Researcher: The target is 5-formyltetrahydrofolate cyclo-ligase from Kangiellaceae.

Target sequence: MNEAVAQKHYLRTRIKHERLTLTKPFMERAALALLGHASEAKLIEDHHSIAFYLPTRGEISCMPMIEYALKLGKKCYVPKIYPNKKRGMWFLPYSGKESVKEGAFGILEPTSPISKAVRPSELDIIFMPLVAFDLKGNRLGMGGGYYDTVLANIPKHEQPKLIGLAYNLQQVRDIPQEKWDIQMDAVITPSNYRLFDRKPKTPTKPTLTPKP

Starting binder sequence: SMTKKEIRDALIKILEVLDKMEFNQELRDALVEAGYSKEQRKKIIKGQMEAVDAAQLMTIRALERLQ

The two are predicted to dock like this:
């Protein structure tokens, strides 16, 4: 097995389990800290079309950020994955709790039809979940490659800002990268908002795999 | 008689298998096709995910003890 591939499997498992042991009060304070940093940097106030995610399985919650964006009248979107229809991941409108339902396995998903989906080039910012990140702006996701795929082949001047959201514990020293892996423009943790010098990636078609 | 490297490589292969089990779309599709209720499907997937979590934790602990 390739050493980079082995390290990715190890990191995914280690970080997932560390993240899953966090207490609810800690997770709630962390979510509010993300909002504080985002608001101080005016990431929500100065932008109009913003993608978030519906947190699952110990992902740091961006829900306070979404609620704030909705209060300010921003256009908010969340991803939905369509593995059975070979459509990949699509960003759909989110307008609050009434705009989601439990999917086939109890995970919340948007109810908007796919005809309402927007392309990443229509977004100002994408706030992304991750398993791990390093200080070079690399991210490790759950292994499905959905963000890398949906962002492939978008001209640099049409790309949204790519901002990861993470707990401090998800920082690692070095993440193995492929030429086609998407880097982030920034990460927000409870401790700070950190900017990276993002470099364009060579376009590719990563293999899609379903995510829960 | 296995070397530390051979044991480490075997444990990493277990993590690779467990990662694939976490995203088991074939199982999910089969449960829908078999007509299980939404509540039954949630319970079955929860149980499967708990088994994956336990195996992952045991494997990570074994890797950490190996070094």

Modeller: All structures and outcomes here are computed predictions, not measurements.

Researcher: What does Phe23Met+Asp53Asn do to the binder?

Modeller: Predicted affinity decreases sharply. In the starting design, the binder's loop residue Phe23 rests against target Pro212, while Asp53 in helix 3 forms a salt bridge with target Lys16 and touches His17. The variant has no reliable bound structure, and either substitution could be responsible. The start remains the baseline.

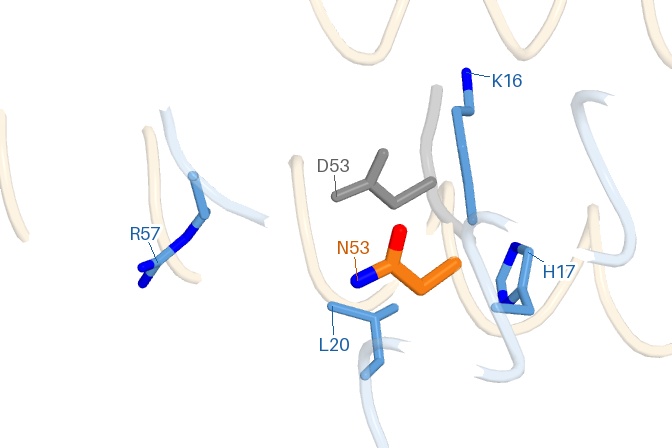
Asp53Asn near target Lys16, His17 and Arg57, with the old side chain gray, the new one orange and target residues blue. The close-ups each come from a single predicted structure, whose polar contacts are dashed; the discussion ignores those that don't recur across predictions.

Researcher: And Asp53Gly alone?

Modeller: It ranks far worse, again with no dependable pose. Glycine removes the carboxylate that pairs with target Lys16 and tends to destabilize helices. Since asparagine also lacks the charge, both results suggest that this position needs an acid.

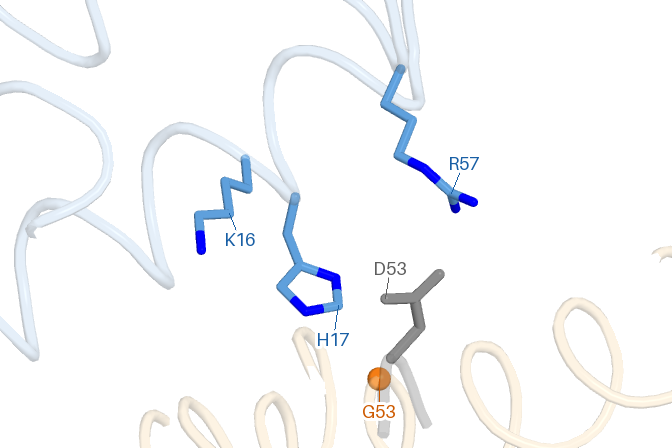
Asp53Gly beside target Lys16, His17 and Arg57.

Researcher: What about Glu16Met, in helix 1?

Modeller: Predicted affinity increases, and this becomes the baseline. Both side chains lie against target Met1 and His9, so no new partner explains the gain. A nonpolar side chain may suit that patch better than a charged one.

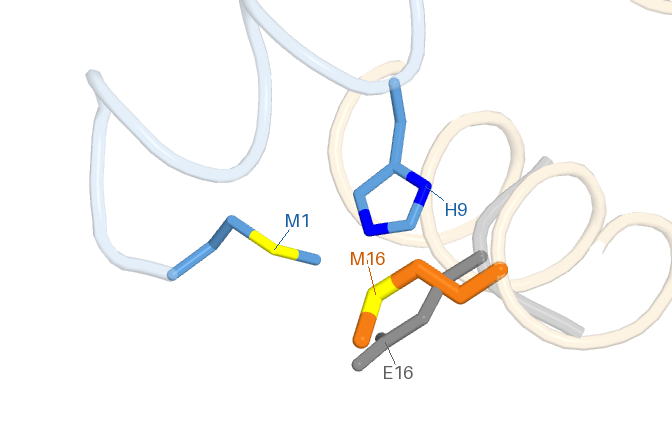
Glu16Met with target Met1 and His9.

Researcher: How does Phe23Gly fare?

Modeller: The ranking is essentially unchanged, so Phe23 stays. In this baseline its ring meets target Met142, whereas glycine has no consistent partner. That contact apparently contributes little.

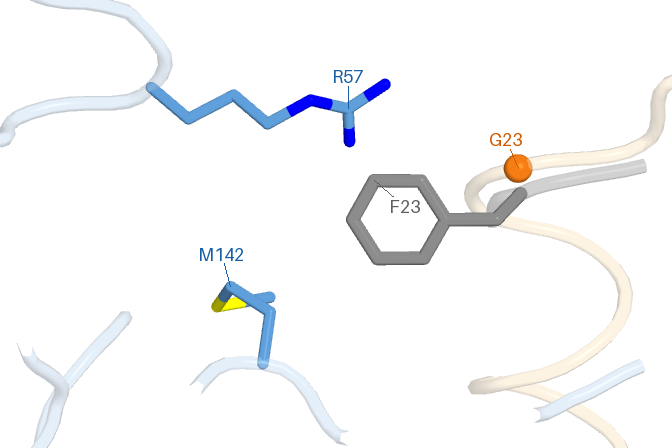
Phe23Gly near target Arg57 and Met142.

Researcher: What happens with Gln56Tyr, in helix 3?

Modeller: It ranks much worse and is dropped. Gln56 sits against target Thr13 and His17 and hydrogen-bonds to Lys16 and His17. With tyrosine, the binder cannot be placed confidently. The bulky ring probably cannot fit there while preserving those bonds.

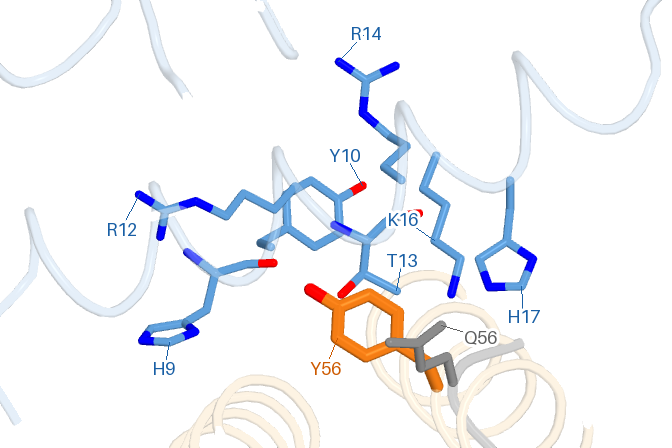
Gln56Tyr laid onto the earlier design's pose, among target residues including Thr13, Lys16 and His17.

Researcher: And Phe23Ser+Gln25Asp?

Modeller: Predicted affinity stays about level, and the baseline stands. Serine gives up the contact with target Met142. In helix 2, Gln25 leans on target Pro83, while aspartate only grazes Tyr146. Neither original contact seems essential.

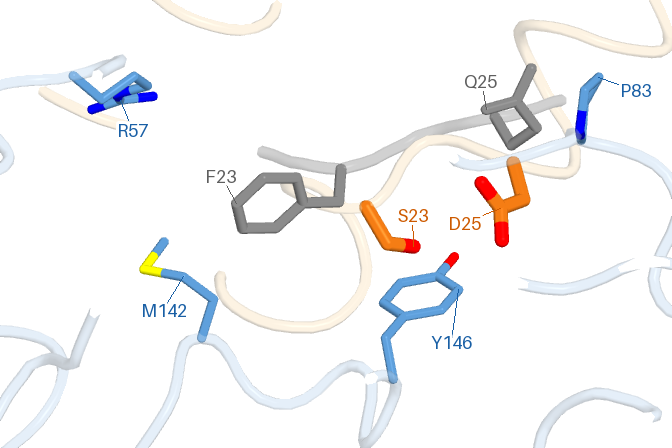
Phe23Ser+Gln25Asp with target Arg57, Pro83, Met142 and Tyr146.

Researcher: What does Asp9Val+Gln56Tyr give?

Modeller: A large decrease in predicted affinity, so neither is kept. Asp9 in helix 1 only brushes target Met1, whereas Gln56 bonds to target Lys16 and His17. No trustworthy pose emerges. Tyrosine alone has a similar effect, so this says little about valine.

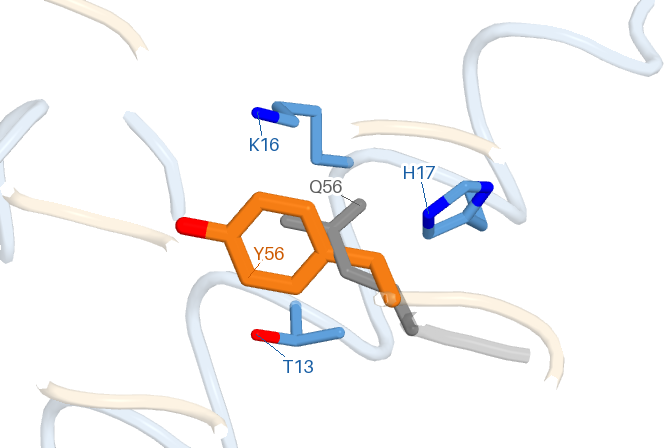
Gln56Tyr beside target Thr13, Lys16 and His17.

Researcher: How about Asp19Glu, in helix 1?

Modeller: It ranks better and becomes the baseline. Both acids touch and hydrogen-bond to target His9, but contacts shift elsewhere. Binder Asp9 gains a hydrogen bond to the backbone of target Met1, binder Glu64 gains one to target Tyr10, and binder Ile60 reaches target Arg14. Meanwhile, binder Leu15 and Gln25 leave target His9 and Pro83, respectively. The longer side chain may let the binder settle differently while still holding His9.

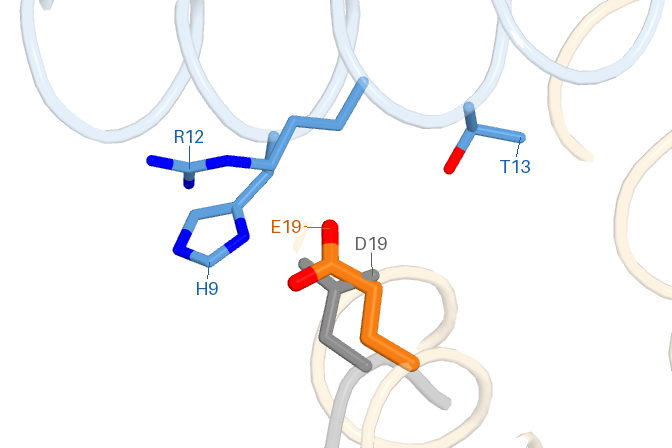
Asp19Glu with target His9, Arg12 and Thr13.

Researcher: What comes of Arg28Ala+Ile60Leu?

Modeller: Predicted affinity increases, and both carry forward. In helix 2, Arg28 lies against target Phe105, while alanine only skims Ala104 and Phe105. In helix 3, Leu60 keeps isoleucine's target partners, Tyr10, Thr13 and Arg14. Binder Phe23 now reaches target Phe105 and Ile107, and binder Lys42 gains a salt bridge with target Glu102. Trimming the arginine may make room around Phe105, or leucine may fit better; the pair does not separate these effects.

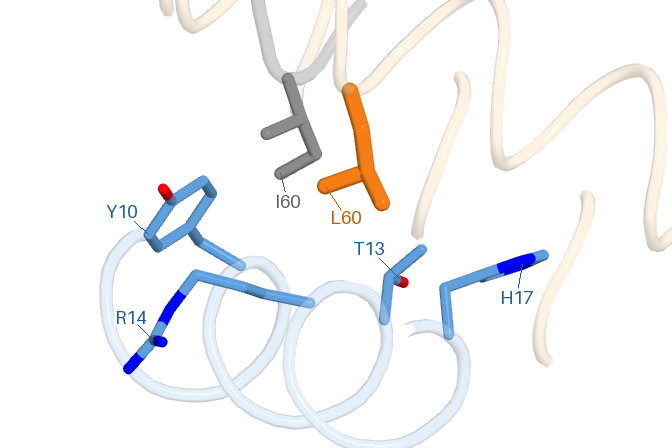
Ile60Leu among target Tyr10, Thr13, Arg14 and His17.

Researcher: And Phe23Met+Gln25Glu?

Modeller: It ranks about the same, leaving the baseline in place. Methionine covers target Arg57, Phe105 and Ile107, as phenylalanine does. Glu25 meets target Pro83 and Phe105 more fully than glutamine, but binder Met49 loses touch with Phe105. These changes may offset each other.

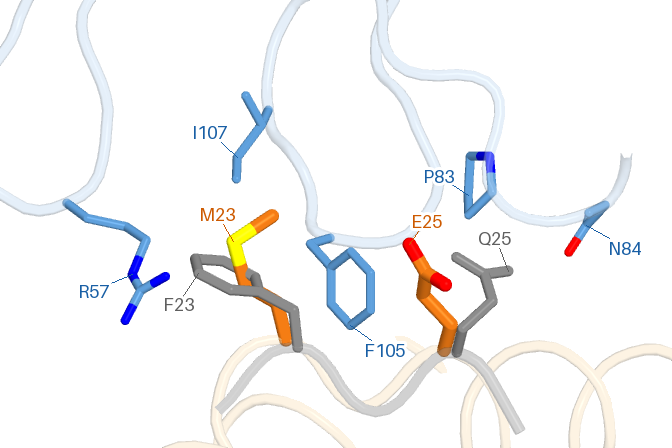
Phe23Met+Gln25Glu near target Arg57, Pro83, Phe105 and Ile107.

Researcher: What is the effect of Leu27Phe+Ile45Glu?

Modeller: The variant ranks better and is the new baseline. In helix 2, Leu27 has no steady target contact, and phenylalanine only just reaches target Phe105. In helix 3, Glu45 preserves isoleucine's packing against target Ala104 and Phe105 and adds a hydrogen bond to the Phe105 backbone. Binder Gln56 also settles against target Lys16. A carboxylate suits an exposed backbone amide, making the new bond a plausible contributor, though neither substitution is isolated.

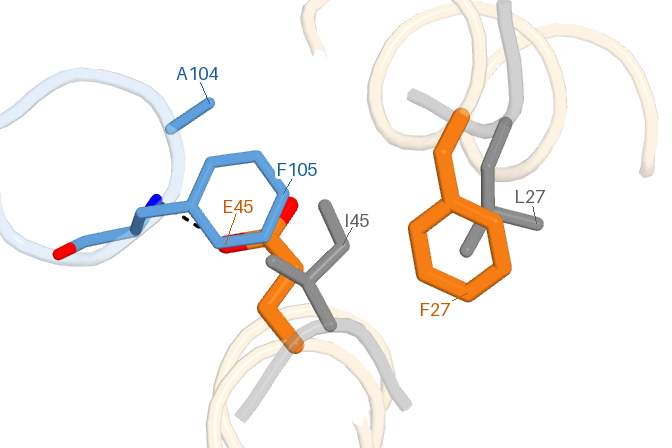
Leu27Phe+Ile45Glu with target Ala104 and Phe105.

Researcher: How does Lys13Trp+Glu45Met compare?

Modeller: Predicted affinity decreases, so the baseline holds. Tryptophan in helix 1 contacts target Met1, as lysine does. Met45 still touches target Phe105 but loses Ala104 and the backbone hydrogen bond. That fits a useful role for the bond, although tryptophan could also carry a cost.

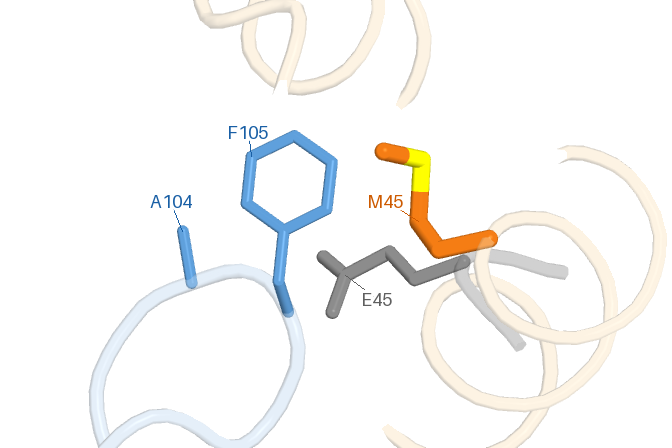
Glu45Met beside target Ala104 and Phe105.

Researcher: What about Glu45Gln+Leu60Lys?

Modeller: It ranks far worse and is set aside. In the baseline, Glu45 bonds to the backbone of target Phe105, and Leu60 nestles among target Tyr10, Thr13, Arg14 and His17. The variant has no reliable pose. Burying a lysine near Arg14 is probably unfavorable, but removing the charge from binder position 45 may matter too.

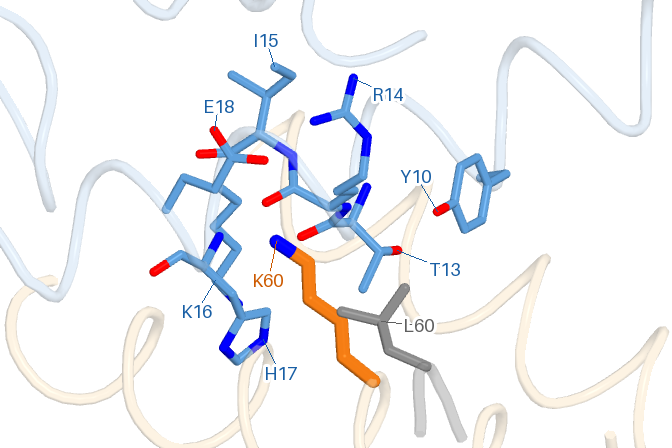
Leu60Lys laid onto the earlier design's pose, among target residues including Tyr10, Thr13, Arg14 and His17.

Researcher: And Lys42Tyr+Leu57Gln, both in helix 3?

Modeller: This pair ranks worse and is not kept. Tyrosine loses the salt bridge to target Glu102 and finds no lasting replacement. Gln57 rests against target His17, which leucine scarcely reaches. Binder Ala28 and Gln56 also lose packing against target Phe105 and Lys16, respectively. The missing charge pair is a likely cause, though it is not isolated.

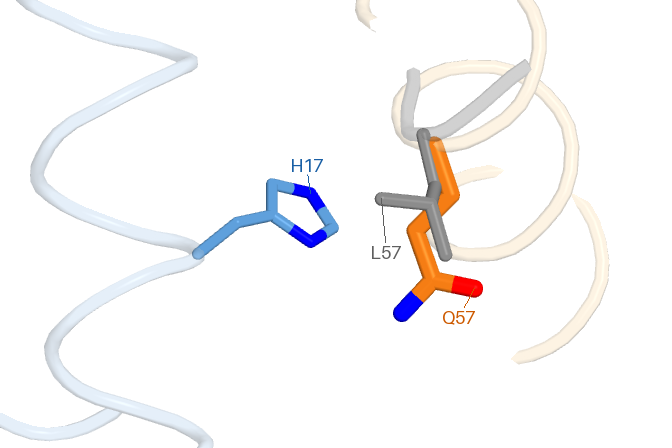
Leu57Gln beside target His17.

Researcher: What does Asp9Met do?

Modeller: Predicted affinity hardly moves, so Asp9 stays. Methionine trades packing and a backbone hydrogen bond at target Met1 for contact with Ala6. Binder Met16 and Leu63 gain contact with target Met1 and Tyr10, respectively, while binder Lys13 and Ala28 lose target Met1 and Phe105. The exchanges appear to balance.

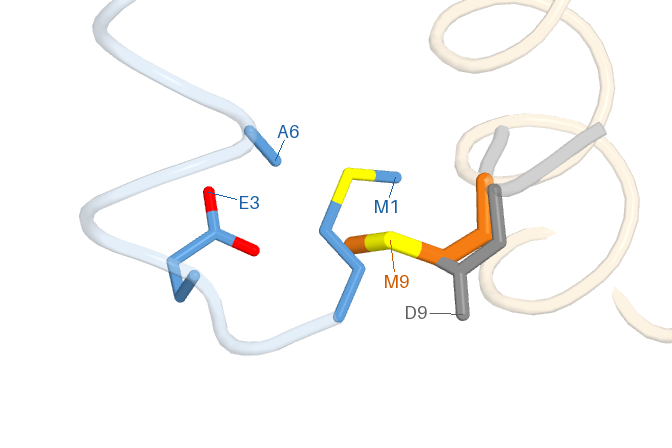
Asp9Met with target Met1, Glu3 and Ala6.

Researcher: Which design is best overall?

Modeller: The one carrying Glu16Met+Asp19Glu+Leu27Phe+Arg28Ala+Ile45Glu+Ile60Leu. It ranks far better than the start, and its interface is predicted with confidence.

Final sequence: SMTKKEIRDALIKILMVLEKMEFNQEFADALVEAGYSKEQRKKIEKGQMEAVDAAQLMTLRALERLQ

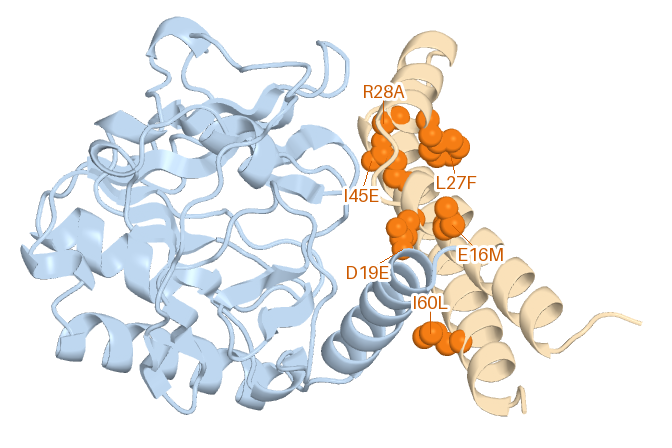
The final complex, with the target pale blue, the binder pale orange and side chains that differ from the start as orange spheres.

Researcher: What does this target want from a binder?

Modeller: Along the target's N-terminal helix, the predictions favor acids facing its basic residues: binder Asp53 pairs with target Lys16 and nearby Arg57, and binder Glu19 with target His9 and Arg12. They also favor glutamine at binder position 56, bonding to target Lys16 and His17, along with nonpolar packing from Met16 against target His9 and Leu60 beside target Tyr10.

Around target Phe105, the favored binder combines a small residue at 28, Glu45 bonding to the target backbone, and Lys42 pairing with target Glu102. These preferences, like that for Leu60, come from paired substitutions and are less certain. Binder positions 9, 23 and 25 appear tolerant.

The predictions argue most clearly against losing Asp53 or placing a bulky ring at 56. More tentatively, they disfavor a positive charge at 60 and the loss of the polar contacts at 42 and 45.